Designing a minibinder for a bacterial response regulator

A methionine sits near the start of a helix otherwise dotted with glutamates, an oily side chain in acidic company. It marks the site considered here, on a bacterial DNA-binding response regulator. Every structure and outcome below, including every statement about binding, is computed rather than measured.

Target sequence: MRVLLVEDDLMIGETLTEALQDEAYTADWVKDGKHAILAIETQAYDLILLDLGLPEIDGMGVLKTIRNSKLETPVLILTARDALNDRIKGLDAGADDYVIKPFELGELLARMRVLIRRSQGKAENLLTVGNLSLDTANKRVMLSGKTVIDVTAKEFMLLTTFMLSPDKVLSKNQLEDSLYGWGMEVESNAIEFLIYNLRKKLGHQTIKNVRGLGWYITQQMDDEGHA

Starting binder: MIEEFREFIRQFRKLMRKLRMFARMIIKLLRKGDPEDDKKIEKLVWLYMLTLQRIERLVERFMRRVRRYIRERRERRQ

The two are predicted to dock like this:
């Protein structure tokens, strides 16, 4: 899941970026509205966390630009503005939800999950493909509904990416974009190593390779793990 | 399991350094006593509390992993 954080405060931005990364999000952080608009034009995001108090173009201006561009990406507003009128203005301008600073991390994460799940047409925190289940709230991977499989944060993010697009071939570049934010160094074999480890943990038939094109997960891994 | 505990310790120490940094900044501003710093103090206290919540979540994840490890060992012994 890739999230854009628009926050001009360096300490708040760094803390929230790291907290999002702890929770297995790919987080891009920009410090003003101009860079937020550029980021949205050049990268697809699953959620935008938008501070209203930006220095040059305020967060309301960014929000209006997003919605005038007809982007349906969910927007969660972060603000110190707790007056009813400010909250109403943000929602009327097309924000999907609103949280007031100071907020608890658990509240932020829960609101983020609701907005992402709603935009994906899911009613619950559970993804299921074949015999695999992914609990996005607890970051748990279960095989046949019972056996919990221990995965790293990057392995979880990769598996989530596949399970959101079952039977679709995803290229190495698409997988890297899902897992690695701007400015992150990507080791040349990082994706292949993650896939190797996932195959060891879940079974070799779980993730299929299409030579020269990429990898996919299949819904047809039912009884015997056959595609 | 040993490598998972080592990684937990690394992350825990990193977060503790950030917590102490925010605490020192808060104390420095409180000693200065300038009312114009009140909003900065409030922000730093919030960042301190967010960092505590990150530590809490890290500990909870590790404790779940430990309990699962112990359960699996017990089931093998039967």
């Amino acid at each position: 899941m890739r999230v854009l954080l628009v926050e001009d405060d360096l300490m708040i931005g760094e803390t929230l970026t790291e907290a999002l990364q702890d929770e297995a999000y790919t987080a891009d952080w920009v410090k003003d509205g101009k860079h937020a608009i550029l980021a949205i034009e050049t990268q697809a995001y699953d959620l935008i966390l938008l501070d209203l108090g930006l220095p040059e173009i305020d967060g309301m201006g960014v929000l209006k630009t997003i919605r005038n561009s007809k982007l349906e990406t969910p927007v969660l507003i972060l603000t110190a503005r707790d007056a009813l009128n400010d909250r109403i203005k943000g929602l009327d301008a097309g924000a999907d939800d609103y949280v007031i600073k100071p907020f608890e991390l658990g509240e932020l994460l829960a609101r983020m999950r609701v907005l992402i799940r709603r935009s994906q047409g899911k009613a619950e925190n559970l993804l299921t493909v074949g015999n695999l289940s992914l609990d996005t709230a607890n970051k748990r991977v279960m095989l046949s509904g019972k056996t919990v499989i221990d995965v790293t944060a990057k392995e979880f993010m990769l598996l989530t990416t596949f399970m959101l697009s079952p039977d679709k071939v995803l290229s190495k570049n698409q997988l890297e974009d899902s897992l690695y934010g701007w400015g992150m160094e990507v080791e040349s074999n990082a994706i292949e190593f993650l896939i190797y480890n996932l195959r060891k943990k879940l079974g070799h038939q779980t993730i299929k390779n299409v030579r020269g094109l990429g990898w996919y997960i299949t819904q047809q891994m039912d009884d015997e793990g056959h595609a | 399991m040993i490598e998972e505990f080592r990684e937990f310790i690394r992350q825990f120490r990193k977060l503790m350094r950030k917590l102490r940094m925010f605490a020192r900044m808060i104390i420095k501003l409180l000693r200065k006593g300038d009312p114009e710093d009140d909003k900065k103090i409030e922000k730093l206290v919030w960042l301190y509390m967010l960092t505590l919540q990150r530590i809490e979540r890290l500990v909870e994840r590790f404790m779940r992993r430990v309990r699962r490890y112990i359960r699996e060992r017990r089931e093998r012994r039967q």

The binder has 78 residues in two helices, with most contacts on the second. Its L44, W46, L47 and L50 cover a hydrophobic patch that includes target M11, I12, F103 and L105, while its R54, R57 and R61 face target E18, D22 and E23. All substitutions are in the binder, and each variant is built on and compared with the current lead, initially this starting design.

What does F22Q+K43R+L44Q+L47Y do? Result: predicted binding is weaker, so the starting design stays. Binder Y47 gains a hydrogen bond to target D9 but loses T15, and binder R43 keeps the salt bridge to D9 but leaves I12. Binder positions 44 and 25 both lose target M11. Thinner coverage of the hydrophobic patch probably outweighs the new bond.

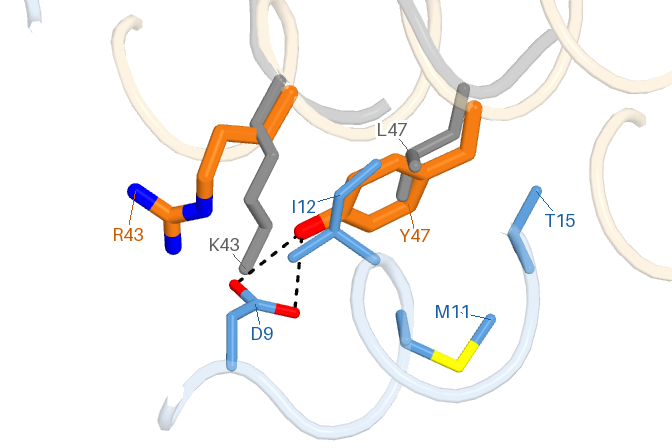
L47Y and K43R beside target D9, M11, I12 and T15, with old side chains gray, new ones orange and target residues blue. The close-ups each come from a single predicted structure, whose polar contacts are dashed; the text follows the consensus of the predictions, so the two can differ.

How does F5Y+Q11H fare? Result: the modelled interaction gets stronger, and this becomes the current lead. In helix 1, binder H11 forms a hydrogen bond to target D22, where the glutamine had no lasting contact. Histidine can donate to a carboxylate, and position 5 stays off the target, so H11 is the likelier contributor, though neither substitution is tested alone.

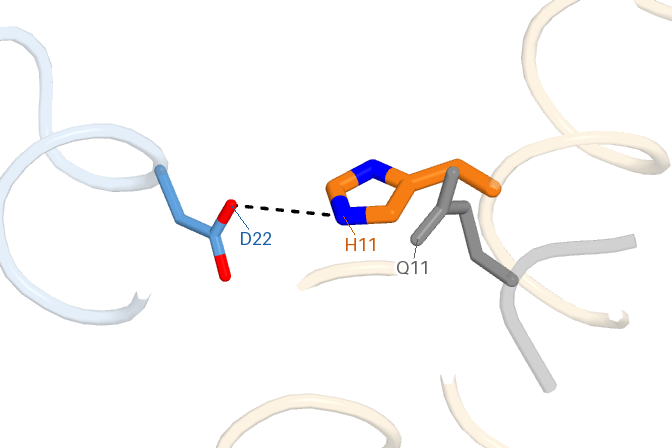
Q11H beside target D22.

What about I9M+R65A+Y69W+R77N? Result: the set is predicted to be tolerated, with no clear gain, and is not kept. Binder positions 9, 69 and 77 make no consistent contact before or after. Shortening binder R65 to alanine leaves it only grazing target D150, which suggests that this packing contributes little.

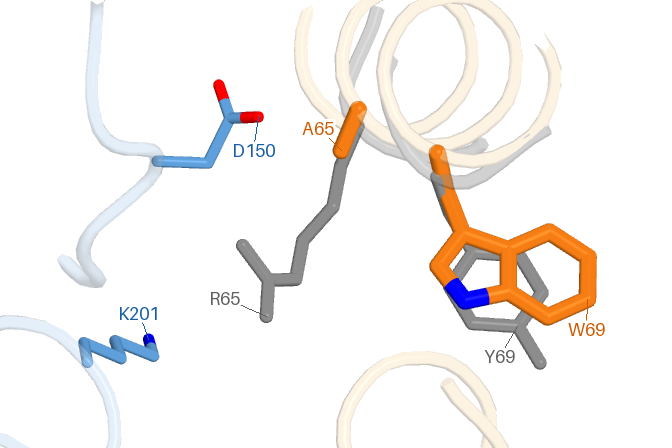
R65A and Y69W with target D150 and K201.

Where does E4F+E7D+W46F+R61W lead? Result: the modelled interface deteriorates, and the variant is dropped. Binder F46 still rests against target I12, K101, P102 and F103, but without tryptophan's ring NH it cannot hydrogen-bond to the F103 backbone. The pose shifts, and three salt bridges go: binder E4 to target K201, binder R61 to target E23, and binder K18 to target E14. Any of these losses could contribute.

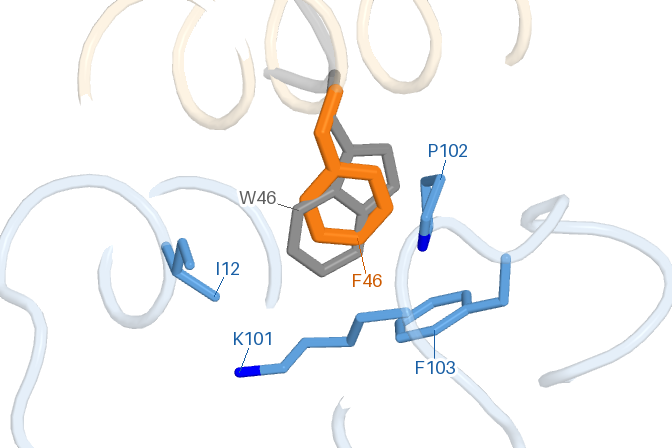
W46F among target I12, K101, P102 and F103.

What follows from K43E+Q53H+R57Q+R64Q? Result: predicted binding is much weaker, and the lead stands. The model finds no reliable placement, so only the old contacts offer clues. Binder K43 paired with target D9, which a glutamate would be expected to repel. Binder R57 paired with target E23, and binder Q53 bonded to the backbone of target L105. Binder R64 only brushed the target.

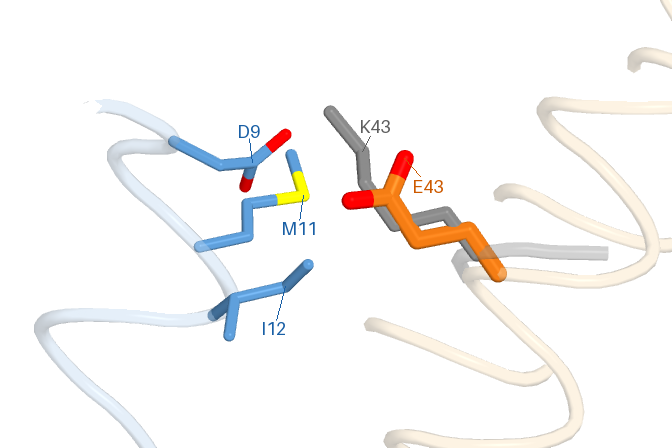
K43E near target D9, M11 and I12.

How does the binder respond to Q53M+R54Q+R57L+R61K? Result: the set is predicted to be severely damaging and is discarded. No trustworthy complex emerges. Binder R54 and R57 had formed salt bridges with target E18, D22 and E23, and both replacements are neutral. Methionine at binder position 53 also lacks glutamine's hydrogen-bonding amide, so much of the central polar network probably goes at once.

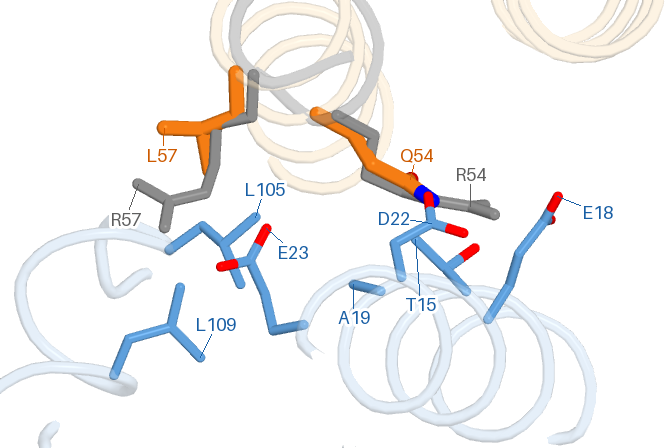
R54Q and R57L with target residues including E18, D22, E23 and L105.

And W46D+R54K+R57G+R65M? Result: the modelled interaction gets far weaker, leaving the lead in place. The binder has no dependable pose. Aspartate offers a small, charged group where binder W46 covered target I12 and F103. Glycine at binder position 57 removes the side chain that reached target E23, L105 and L109, and may loosen the helix. These changes obscure any effect of R54K.

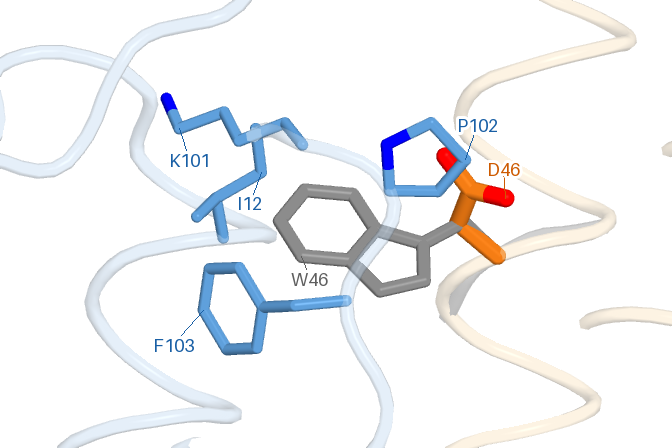
W46D, with the variant laid onto the earlier design's pose, beside target I12, K101, P102 and F103.

What is the effect of I27R+V59I? Result: predicted binding is essentially unchanged, and the pair is not adopted. These binder positions, one in each helix, have no regular contact with the target in either form. Added positive charge seems to bring nothing when it has no partner within reach.

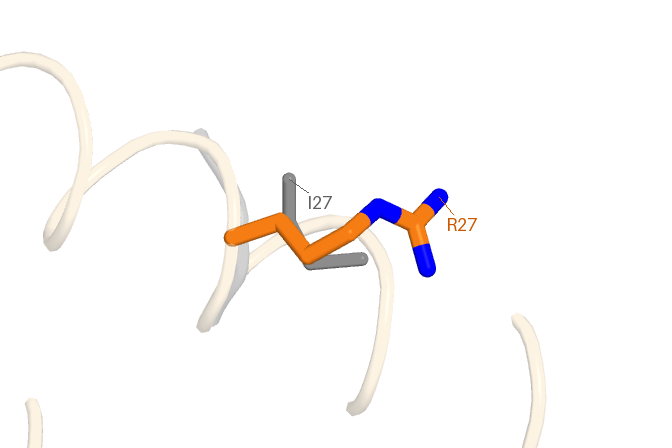
I27R, with no target residue close enough to draw.

What comes of K18R+F22K+W46L+R54L? Result: the modelled interface deteriorates sharply, and the variant is set aside. Its position on the target is unresolved. Leucine at binder position 46 is smaller than tryptophan and cannot make the side-chain hydrogen bond to target F103. At binder position 54, it cannot pair with target E18 and D22. These look more disruptive than K18R, which keeps the charge facing target E14 and E18.

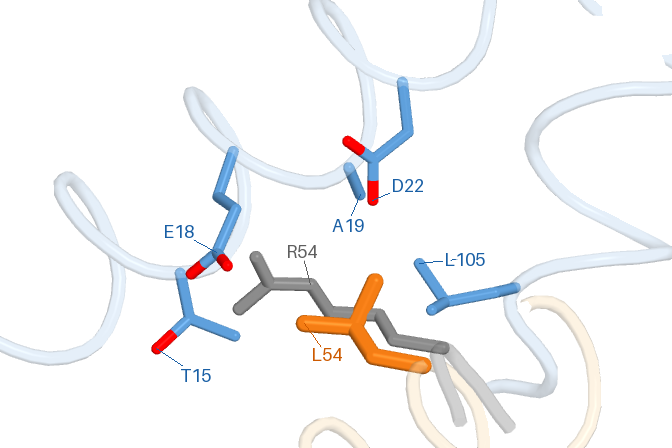
R54L with target T15, E18, A19, D22 and L105.

How does R54K+R57D turn out? Result: predicted binding is far weaker, so neither substitution is kept. Two changes are enough to leave the pose uncertain. Aspartate at binder position 57 would face target E23 with a like charge. Lysine keeps position 54 positive, but lacks the broad guanidinium group that may help arginine span target E18 and D22. Their separate costs are unknown.

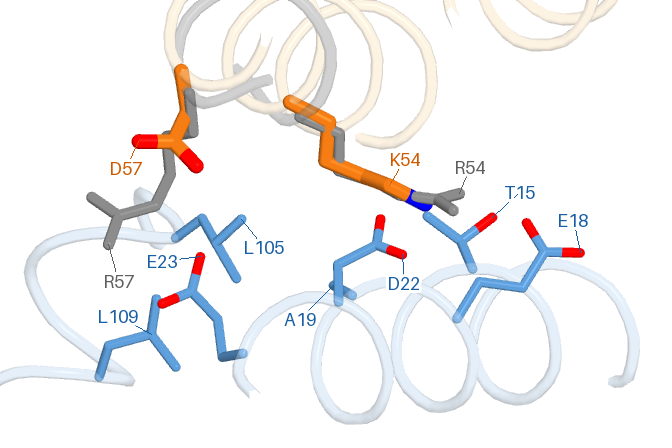
R54K and R57D with target residues including E18, A19, D22 and E23.

What happens with L44K+L47I+R61T+R68P? Result: the modelled interaction is about as strong as before, and the lead is retained. Binder I47 keeps leucine's contacts with target M11, I12 and T15, while binder K44 still lies against M11, presumably through its hydrocarbon stem. Binder R61 and R68 give up their salt bridges to target E23 and D150, so those pairs appear dispensable here, even with a proline entering helix 2.

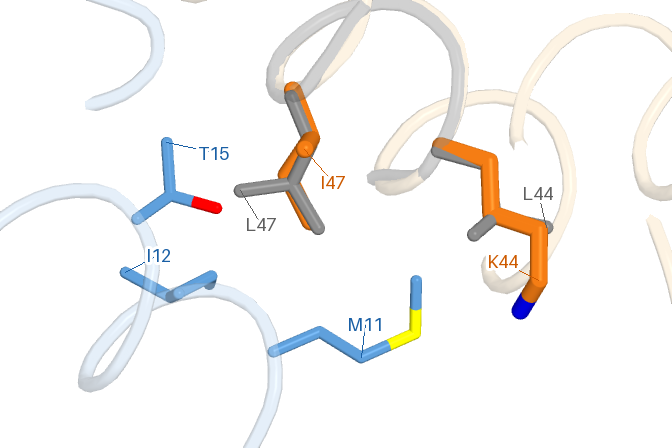
L47I and L44K beside target M11, I12 and T15.

What does K39P+K40E+E60A+E72R bring? Result: the set is predicted to be advantageous and becomes the current lead. Toward the far end of helix 2, binder R72 hydrogen-bonds to the backbone of target V148, a reach the glutamate did not have. Binder E40 only skims target M11, and positions 39 and 60 remain out of contact. The new bond may help, as may proline and glutamate near the start of a helix.

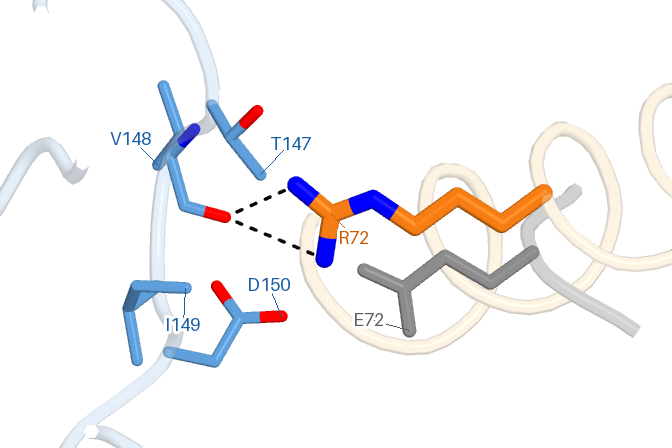
E72R beside target T147, V148, I149 and D150.

How does L47A+R57L+R61E+R72Q compare? Result: the modelled interaction gets weaker, and the variant is dropped. Binder A47 holds only target M11, losing I12 and T15. Binder L57 keeps target L105 but loses L109 and the E23 salt bridge. Binder E61 also leaves E23 and sits near another acid, target D150, while binder Q72 loses the backbone bond. A pose survives without R57, but apparently with too little charge pairing and packing.

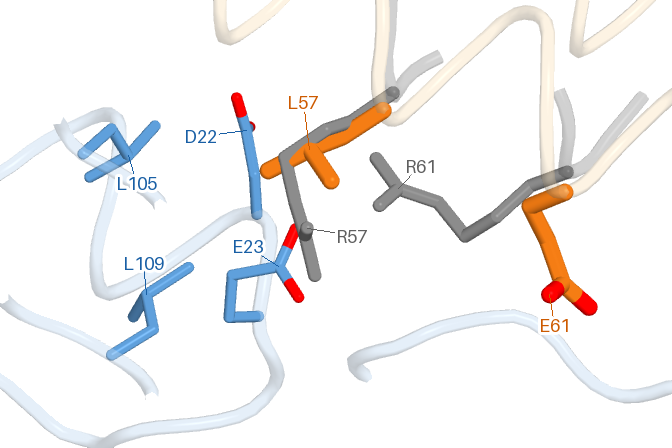
R57L and R61E with target D22, E23, L105 and L109.

What about F22N+L47V? Result: the pair is predicted to be tolerated, with no real change, and is not carried forward. Binder position 22 is marginal to the interface with either side chain. Binder V47 touches only target M11, just as alanine did, which suggests that the preceding variant's decline owed something to its other substitutions.

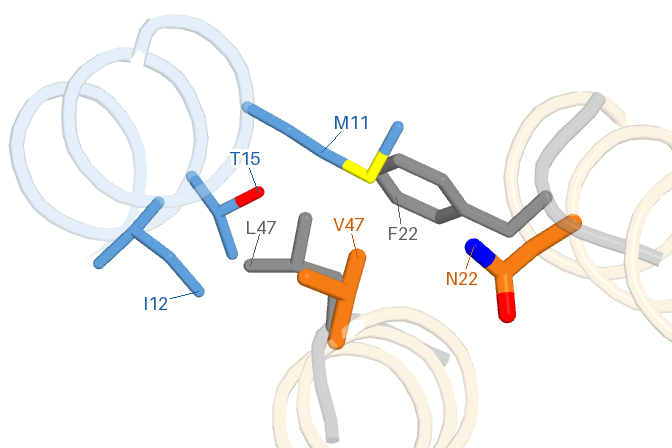
L47V and F22N near target M11, I12 and T15.

Where does K14Y+D34V+M49R+R67K leave the design? Result: predicted binding is stronger, making this the current lead. Binder Y14 lies against target E18 and hydrogen-bonds to it, where lysine hardly made contact, although binder K18 loses its salt bridge to that glutamate. The other three substitutions make no lasting contacts. In this model, binder R65, R68 and R72 also sit against a different patch, around target N173, E176 and D177. The tyrosine is a plausible contributor, but it is not isolated.

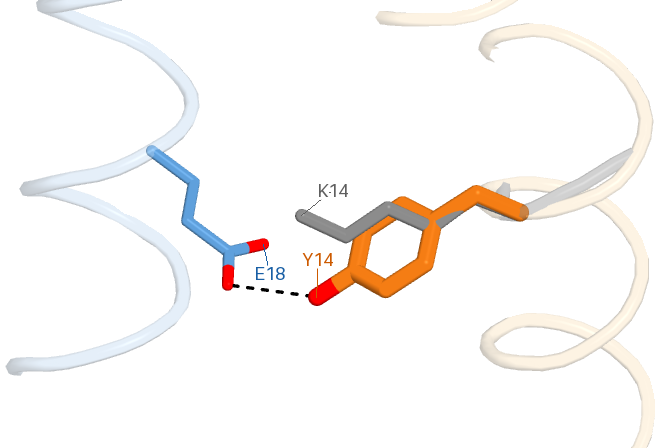
K14Y beside target E18, with the old binder laid onto the new pose.

What does K18F+Q53M+R61N+R68Y do? Result: the modelled interface deteriorates badly, and the lead holds. No convincing pose is found. Three positive binder residues are removed from acidic partners: K18 from target E14, R61 from target E23, and R68 from target E176 and D177. Binder Q53 also loses the amide suited to its hydrogen bonds with target E104 and the L105 backbone. The damage may well be cumulative.

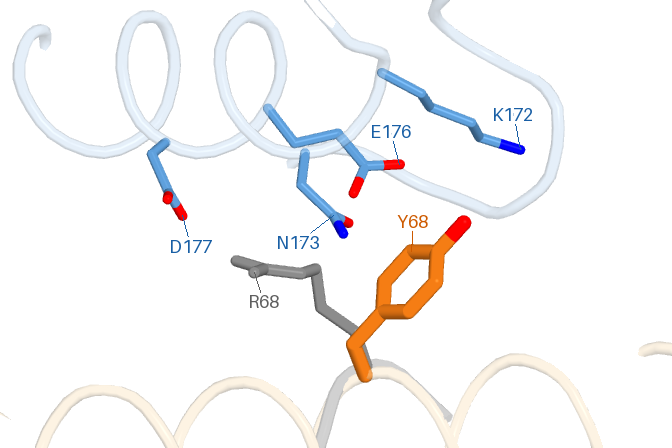
R68Y, with the variant laid onto the earlier design's pose, near target K172, N173, E176 and D177.

How does R57N+R65S+R68F+R72I fare? Result: predicted binding is weaker, and the variant is not kept. Binder N57 hydrogen-bonds to target E23 but loses the salt bridge and the packing on L105 and L109. Binder S65 bonds to target D150 and binder F68 rests on I149 and D150, while the salt bridges to target E176 and D177 vanish. The new contacts seem not to repay the lost ones.

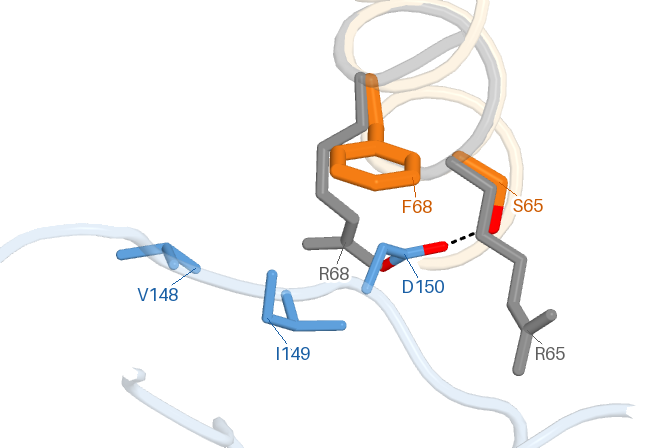
R68F and R65S near target V148, I149 and D150, with the old binder laid onto the new pose.

The best design overall combines F5Y+Q11H, K39P+K40E+E60A+E72R and K14Y+D34V+M49R+R67K. Its predicted binding is far stronger than that of the starting design, and its interface is modelled with confidence.

Final binder: MIEEYREFIRHFRYLMRKLRMFARMIIKLLRKGVPEDDPEIEKLVWLYRLTLQRIERLVARFMRRVKRYIRRRRERRQ

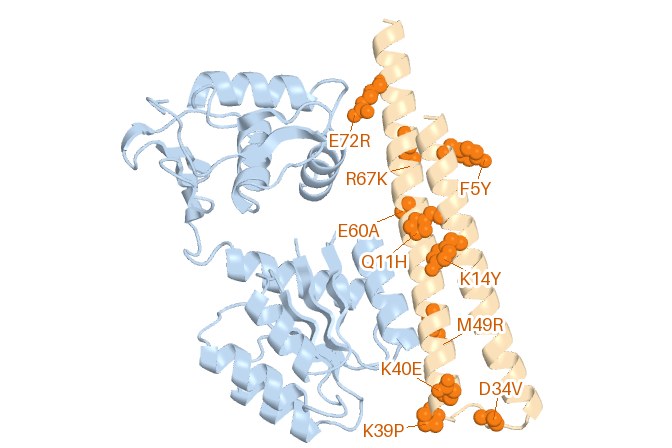
The final complex, with the target pale blue, the binder pale orange and side chains that differ from the start as orange spheres.

For this target, the predictions favor a hydrophobic center flanked by positive charge and hydrogen bonds. Binder position 46 suits tryptophan, which covers target I12, P102 and F103 and bonds to the backbone. Position 47 accepts leucine, isoleucine or valine against target M11, alongside binder L44, M25 and the untested L50. Binder Q53 bonds to target E104 and L105, binder R54 and R57 meet target E18, D22 and E23, and binder K43 and K18 meet target D9 and E14. Every variant altering position 46, 53, 54 or 57 fares worse in the models, though always with other substitutions present.

Around that center, the favored design places binder H11 and Y14 against target D22 and E18, and binder R68 and R72 near target E176. The predictions argue against acidic residues facing the target's carboxylates, smaller replacements for W46, and removing several salt bridges together.